# Tuning a minibinder against a pyridoxamine 5'-phosphate oxidase domain

A lysine in the first turn of a target helix marks this site, offering a binder both a positive charge and a backbone NH group. The target is a pyridoxamine 5'-phosphate oxidase N-terminal domain-containing protein from Actinomycetes, and its partner is a 65-residue minibinder. All structures and binding changes here come from computation, and none from experiment.

Target sequence: MAVKVKSFAAIESEFNAFVGAIVYATMVTVDARNRPRTRVLIPIWENVDGTPLGWLATYRTPVKAAHIANNPHTNFSYWTQGNDSVAVDTVAEWVDDLPTKSHVWDLYKRTSPRGAGYNLGNFWHSPADPKLHVLRLTPWRIQVIRGMDLRSRIWQAA

Starting binder: MYKDKKVELKITENSKKVVFELKLGNDSYKMTIPKSSLENVSNPRYALSAIYIFIIDIIQEYLDR

This is the structural model for those sequences.
Amino acid sequence: MAVKVKSFAAIESEFNAFVGAIVYATMVTVDARNRPRTRVLIPIWENVDGTPLGWLATYRTPVKAAHIANNPHTNFSYWTQGNDSVAVDTVAEWVDDLPTKSHVWDLYKRTSPRGAGYNLGNFWHSPADPKLHVLRLTPWRIQVIRGMDLRSRIWQAA
Amino acid sequence: MYKDKKVELKITENSKKVVFELKLGNDSYKMTIPKSSLENVSNPRYALSAIYIFIIDIIQEYLDR
Repeated sequence: MAVKVKSFAAIESEFNAFVGAIVYATMVTVDARNRPRTRVLIPIWENVDGTPLGWLATYRTPVKAAHIANNPHTNFSYWTQGNDSVAVDTVAEWVDDLPTKSHVWDLYKRTSPRGAGYNLGNFWHSPADPKLHVLRLTPWRIQVIRGMDLRSRIWQAA
Repeated sequence: MYKDKKVELKITENSKKVVFELKLGNDSYKMTIPKSSLENVSNPRYALSAIYIFIIDIIQEYLDR
């Protein structure tokens, strides 16, 4: 039975557990003709004053960049080995300022489970590396489904 | 005539690190796993998975063009 929750806090613990159990998300972007394209990437999520916010450190590859420039709506999908599901609908925005990139660098380091490969230093020299690009992901809908009994809960932005 | 695109992945290792060098025509990417970062971890394959996730994200678009 699906239940719309009034706050992110109501689903936050379950969201974090499900995301942490698999780590890797399928990211969906759309082209100018509204056709989807996907790839697997490693976003991270945080709670800022009761509101979910996501980040994606990534290479700014041409197809991904063109899709987001034309349509900033993206989706991130998780499916765990325990059959739990998470769907996050977002608006994505590139952010190149050093304070933001430094925050994301440290957040990846703090959030990374041991051995999960969240160390951005494996890919870029520092937070100031000009090849490091970061997407700010602003969720407007999050659904978590517990696979054991199919309990579904939905958070939506106001 | 249409030509195949060349993708090269070179993996080298020394006592301190494993280095992945990806070359796509004139572009190159270098990714590194320090061996010290793998100490006391339950599954070091996660570091390799992250390397390959980023490599596939890059080459997927390169091969499509």

The lysine is target K64. At the start, the binder's helix meets it with D57 and E61, while the binder's third strand runs beside target Y59, N122 and F123. Each step mutates the parent, meaning the best design so far, and is compared with it.

## 1. What does E61D do in the binder's helix?

Result: E61D is predicted to boost binding and is carried forward. Like the glutamate, the aspartate hydrogen-bonds to target T61 and the backbone of V63 and K64, and rests against T61, P62 and V63. Binder A50 also gains contact with target Y118.

A carboxylate suits the start of a helix, where backbone NH groups lack partners. Since both acids make the same contacts, the shorter one may simply hold them with less flexibility or a better fit.

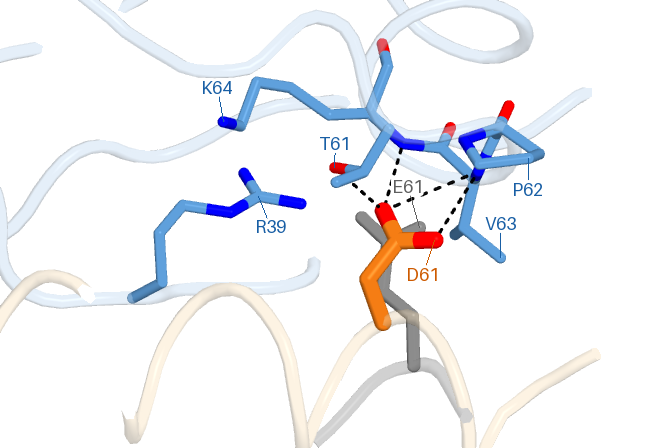
E61D with target R39, T61, P62, V63 and K64, showing the old side chain in gray, the new one in orange and target residues in blue. Only one of the repeated predictions is pictured each time, with dashes for its possible hydrogen bonds; the discussion ignores those that don't recur across predictions.

## 2. What happens when D61R reverses the charge?

Result: Computed binding goes down sharply with D61R, and the parent keeps D61. The variant cannot be placed reliably on the target, so its contacts are unknown. Arginine cannot accept the backbone hydrogen bonds that aspartate does, and its charge probably sits badly beside target K64.

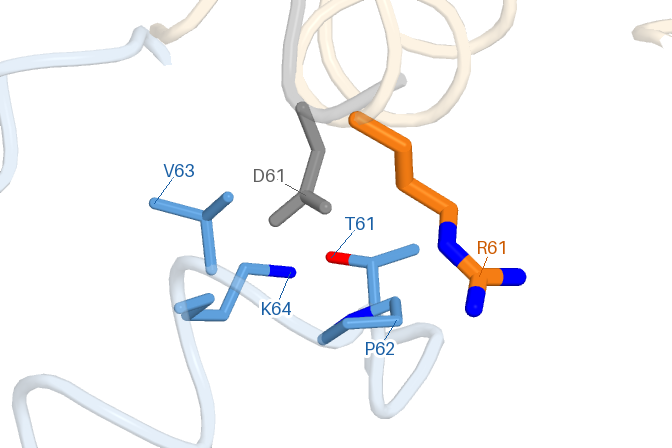
D61R laid onto the parent's pose, with target T61, P62, V63 and K64.

## 3. How does S37D fare in a binder loop?

Result: S37D is predicted to be harmless but brings no clear gain, so it is not kept. The serine has no consistent target partner, and the aspartate only grazes target N119 and N122. Such a peripheral, polar encounter probably adds little over contact with water.

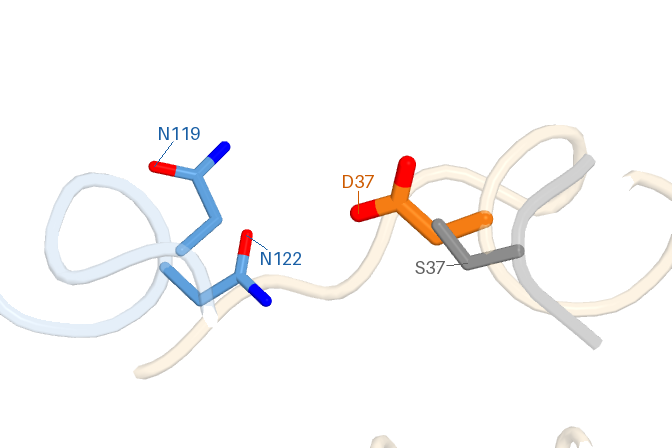
S37D with target N119 and N122.

## 4. What follows from Y46R, early in the binder's helix?

Result: Y46R is predicted to stabilize the complex, making E61D+Y46R the parent. In the E61D design, the tyrosine only brushes target Y24, whereas the arginine lies against target A116. Binder S49 loses its contact with target Y24, and binder A50 loses target Y118.

The long, flexible arginine may follow the target loop around A116 more easily than a rigid ring. No salt bridge appears, so the gain cannot readily be credited to charge.

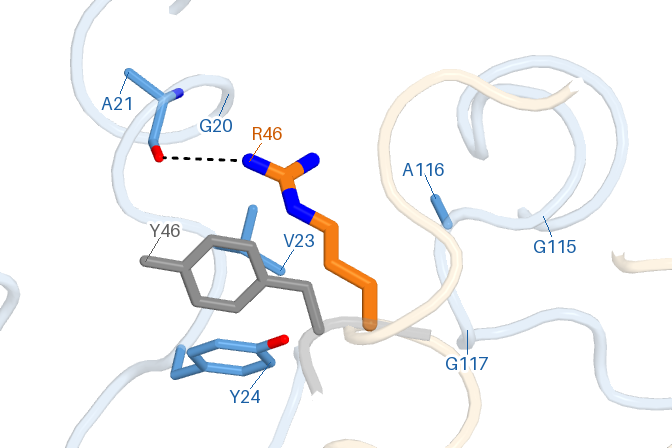
Y46R with target G20, A21, V23, Y24 and G115 to G117.

## 5. Can methionine stand in for aspartate, as D61M?

Result: D61M is predicted to diminish binding greatly and is discarded. No dependable bound arrangement emerges. Methionine could in principle touch target P62 and V63, but it lacks the oxygens with which aspartate bonds to target T61 and the nearby backbone, a likely cause of the loss.

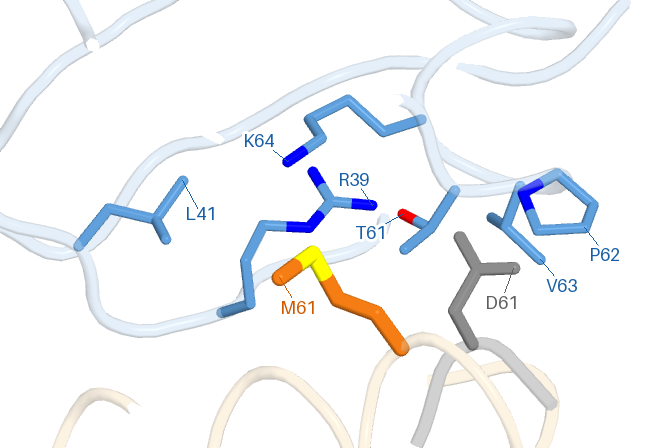
D61M with target R39, L41 and T61 to K64.

## 6. Does T32S matter on the binder's third strand?

Result: Computed binding holds about level with T32S, and T32 stays. Both residues form the same backbone-to-backbone hydrogen bond with target N122, which presumably has no need of threonine's methyl group. Binder S49 and A50 regain their respective contacts with target Y24 and Y118, to no evident benefit.

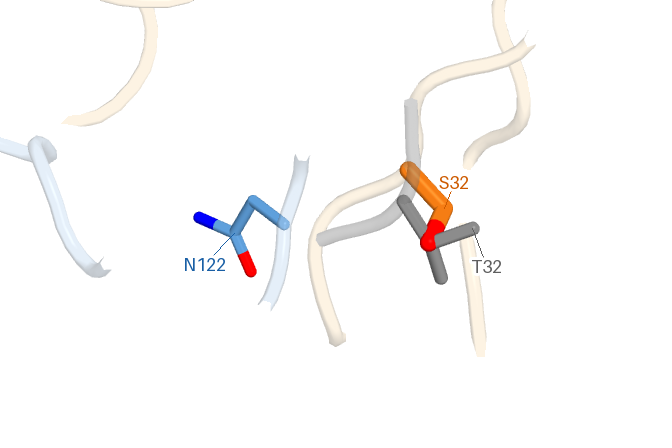
T32S with target N122.

## 7. What comes of moving a side-chain branch with I58L?

Result: I58L is predicted to be neutral, leaving the parent as it is. Either isomer at this helix position leans on target Y59. The tyrosine ring seems to accept both shapes of a medium-sized hydrophobic side chain.

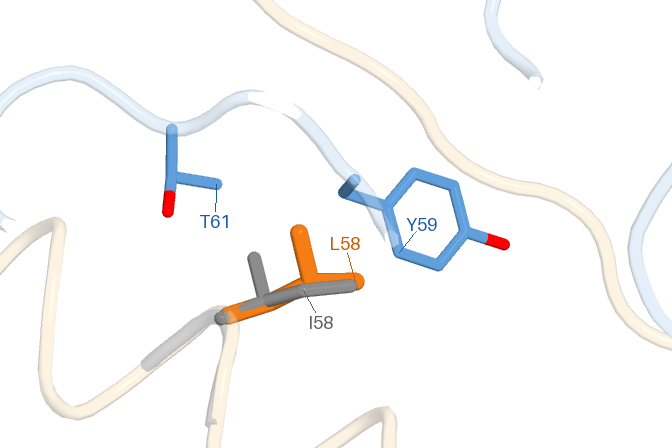
I58L with target Y59 and T61.

## 8. How does the third strand take M31I?

Result: M31I is predicted to be harmful and is dropped. The methionine spans target Y59 and F123, while isoleucine reaches only F123. New contacts of binder I33 with target N122 and binder A47 with target G117 do not compensate. A long, unbranched side chain is probably better able to bridge the rings.

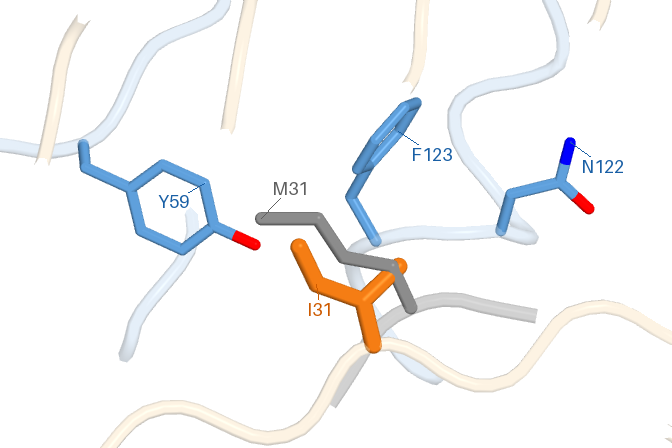
M31I with target Y59, N122 and F123.

## 9. What if F54M removes a ring from the middle of the binder's helix?

Result: Predicted binding is little changed by F54M, so the parent retains F54. The phenylalanine nestles among target I42, Y59, F123 and W124, and methionine keeps only Y59 and F123. This suggests that hydrophobic contact with those rings matters more here than being aromatic.

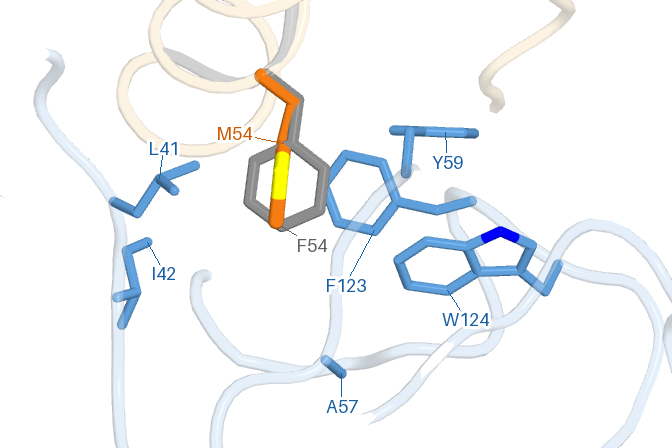
F54M with target L41, I42, A57, Y59, F123 and W124.

## 10. What is the effect of trimming the helix with A50G?

Result: A50G is predicted to be harmless, though it is not adopted. The alanine sits against target G117, while glycine makes only glancing contact with G117 and F123. Binder F54 also loses target I42. Neither the methyl group nor that contact appears to contribute much.

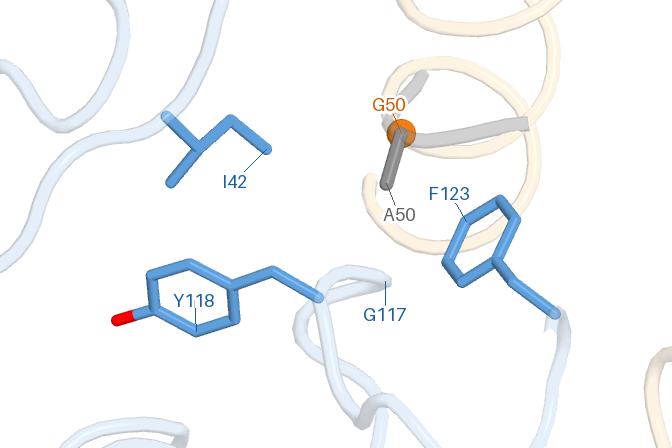
A50G with target I42, G117, Y118 and F123.

## 11. How does a small polar residue do in M31S?

Result: With M31S, computed binding goes down, and M31 remains. Serine keeps the contact with target F123 but loses Y59, as isoleucine does. A new backbone hydrogen bond from binder E39 to target R114 does not offset this. The shared loss supports the inference that reaching target Y59 is part of methionine's value.

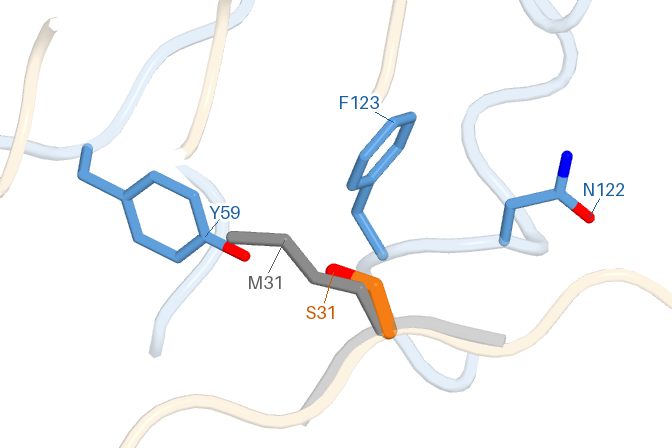
M31S with target Y59, N122 and F123.

## 12. What does Q60M change late in the binder's helix?

Result: Q60M leaves computed binding about where it is and is not carried forward. The glutamine hydrogen-bonds to the backbone of target T38, whereas methionine finds no lasting partner. That bond may be worth little because water can satisfy the same groups.

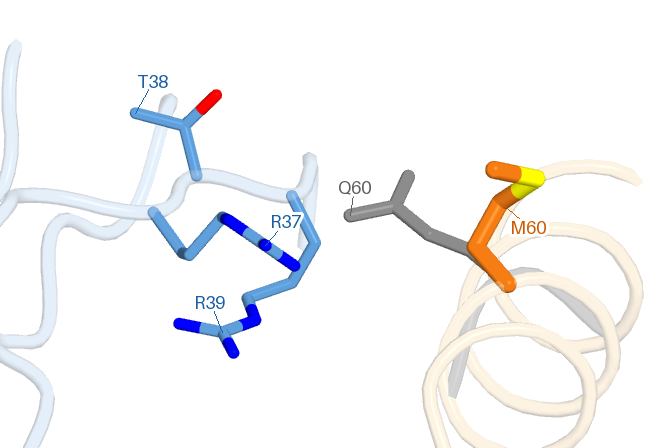
Q60M with target R37, T38 and R39.

## 13. How is a large aromatic received in D61W?

Result: D61W is predicted to destabilize the complex severely and is rejected. The binder's position becomes uncertain, so no new contacts can be described. Tryptophan cannot reproduce aspartate's hydrogen bonds to the backbone of target V63 and K64, and its bulk may add crowding.

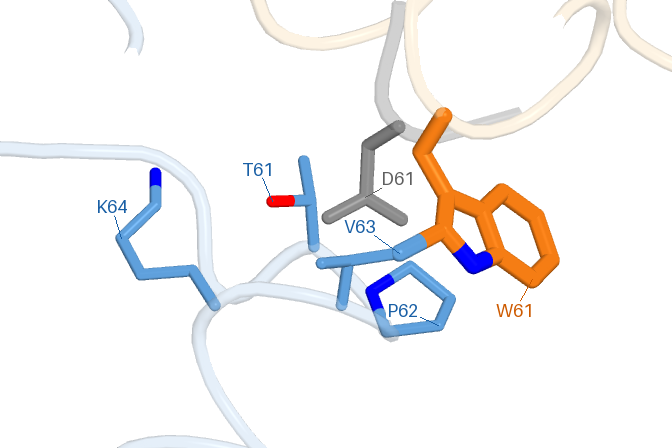
D61W with target T61, P62, V63 and K64.

## 14. What does N43F do in the loop before the binder's helix?

Result: Computed binding goes down steeply with N43F, so N43 stays. The asparagine has no persistent target contact, and phenylalanine merely skims target G115 and A116. These contacts do not explain the drop. One possibility is that asparagine, which often caps helices, shapes this part of the binder itself.

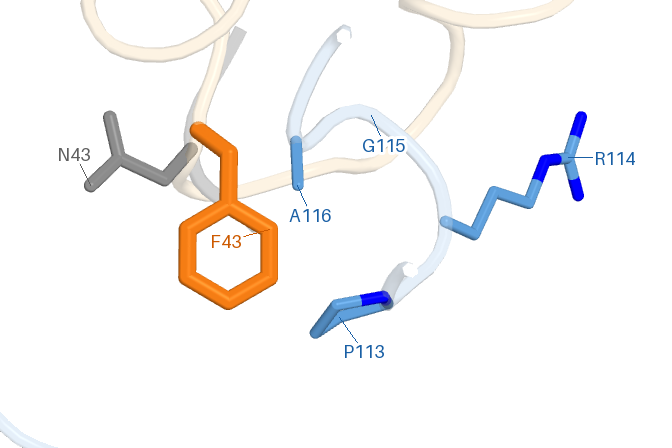
N43F with target P113, R114, G115 and A116.

## 15. What happens when D61A leaves only a methyl group?

Result: D61A is predicted to be very harmful and is set aside. It too yields no trustworthy placement on the target. Alanine is too small to crowd target T61 through K64, so bulk alone cannot explain the losses at binder position 61. Arginine, methionine, tryptophan and alanine all lack the carboxylate, which points to its hydrogen bonds as the common factor.

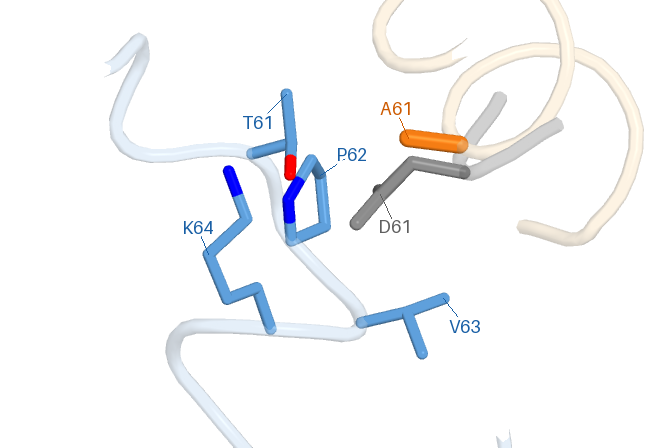
D61A with target T61, P62, V63 and K64.

## 16. How does R65E play out at the binder's C-terminus?

Result: R65E is predicted to diminish binding, and the parent keeps R65. The arginine lies along target P62, while glutamate scarcely reaches V63. Binder D61 loses contact with target P62, binder F54 loses target I42, and binder Q60 loses its bond to target T38. Binder E39 gains a backbone hydrogen bond to target R114.

Another acid near binder D61 and D64 may unsettle this end of the helix, though the effects of charge and lost packing cannot be separated.

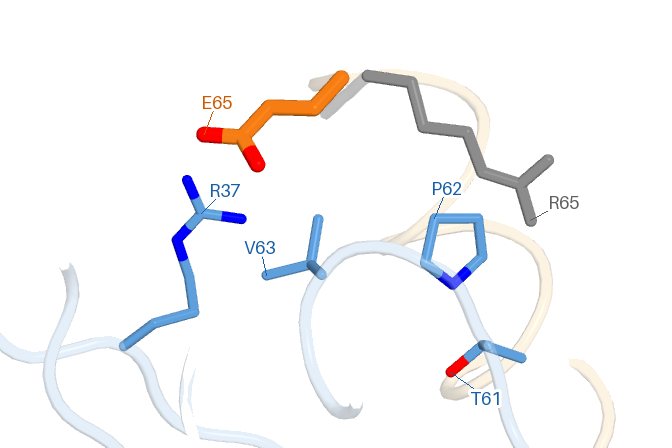
R65E with target R37, T61, P62 and V63.

## What does this target want from a binder?

The best design is E61D+Y46R. It is predicted to bind better than the starting binder, and its interface is modelled with confidence.

Final binder: MYKDKKVELKITENSKKVVFELKLGNDSYKMTIPKSSLENVSNPRRALSAIYIFIIDIIQDYLDR

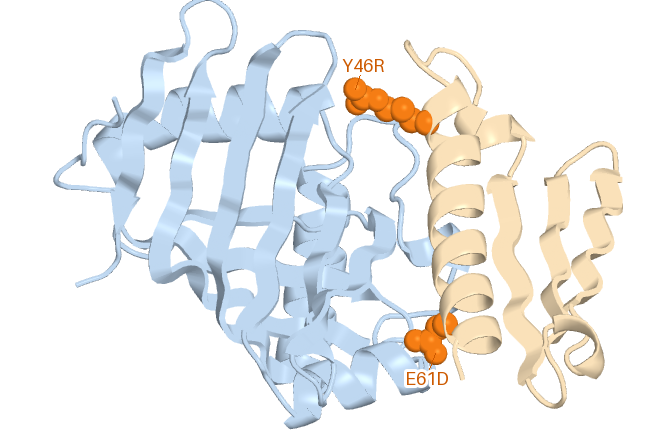
The whole final complex, with the target in pale blue, the binder in pale orange and the side chains of E61D+Y46R as orange spheres.

Above all, the predictions favor a carboxylate at binder position 61, preferably aspartate, to engage target T61 and the backbone of V63 and K64. They also favor a long hydrophobic side chain at binder position 31, where methionine spans target Y59 and F123, and arginine over tyrosine at binder position 46, against target A116. Binder R65, beside target P62, is preferred to glutamate.

Binder positions 54 and 58 cover the target's aromatic patch and tolerate the hydrophobic replacements tried. The mutations at binder positions 32, 37, 50 and 60 make little predicted difference. Salt bridges from binder D57 to target K64 and binder D64 to target R37 are present at both start and finish, but no step tests them.

The changes to avoid, according to the predictions, are removing the acid at binder position 61, shortening M31, reversing the charge of R65 and replacing the loop residue N43 with phenylalanine.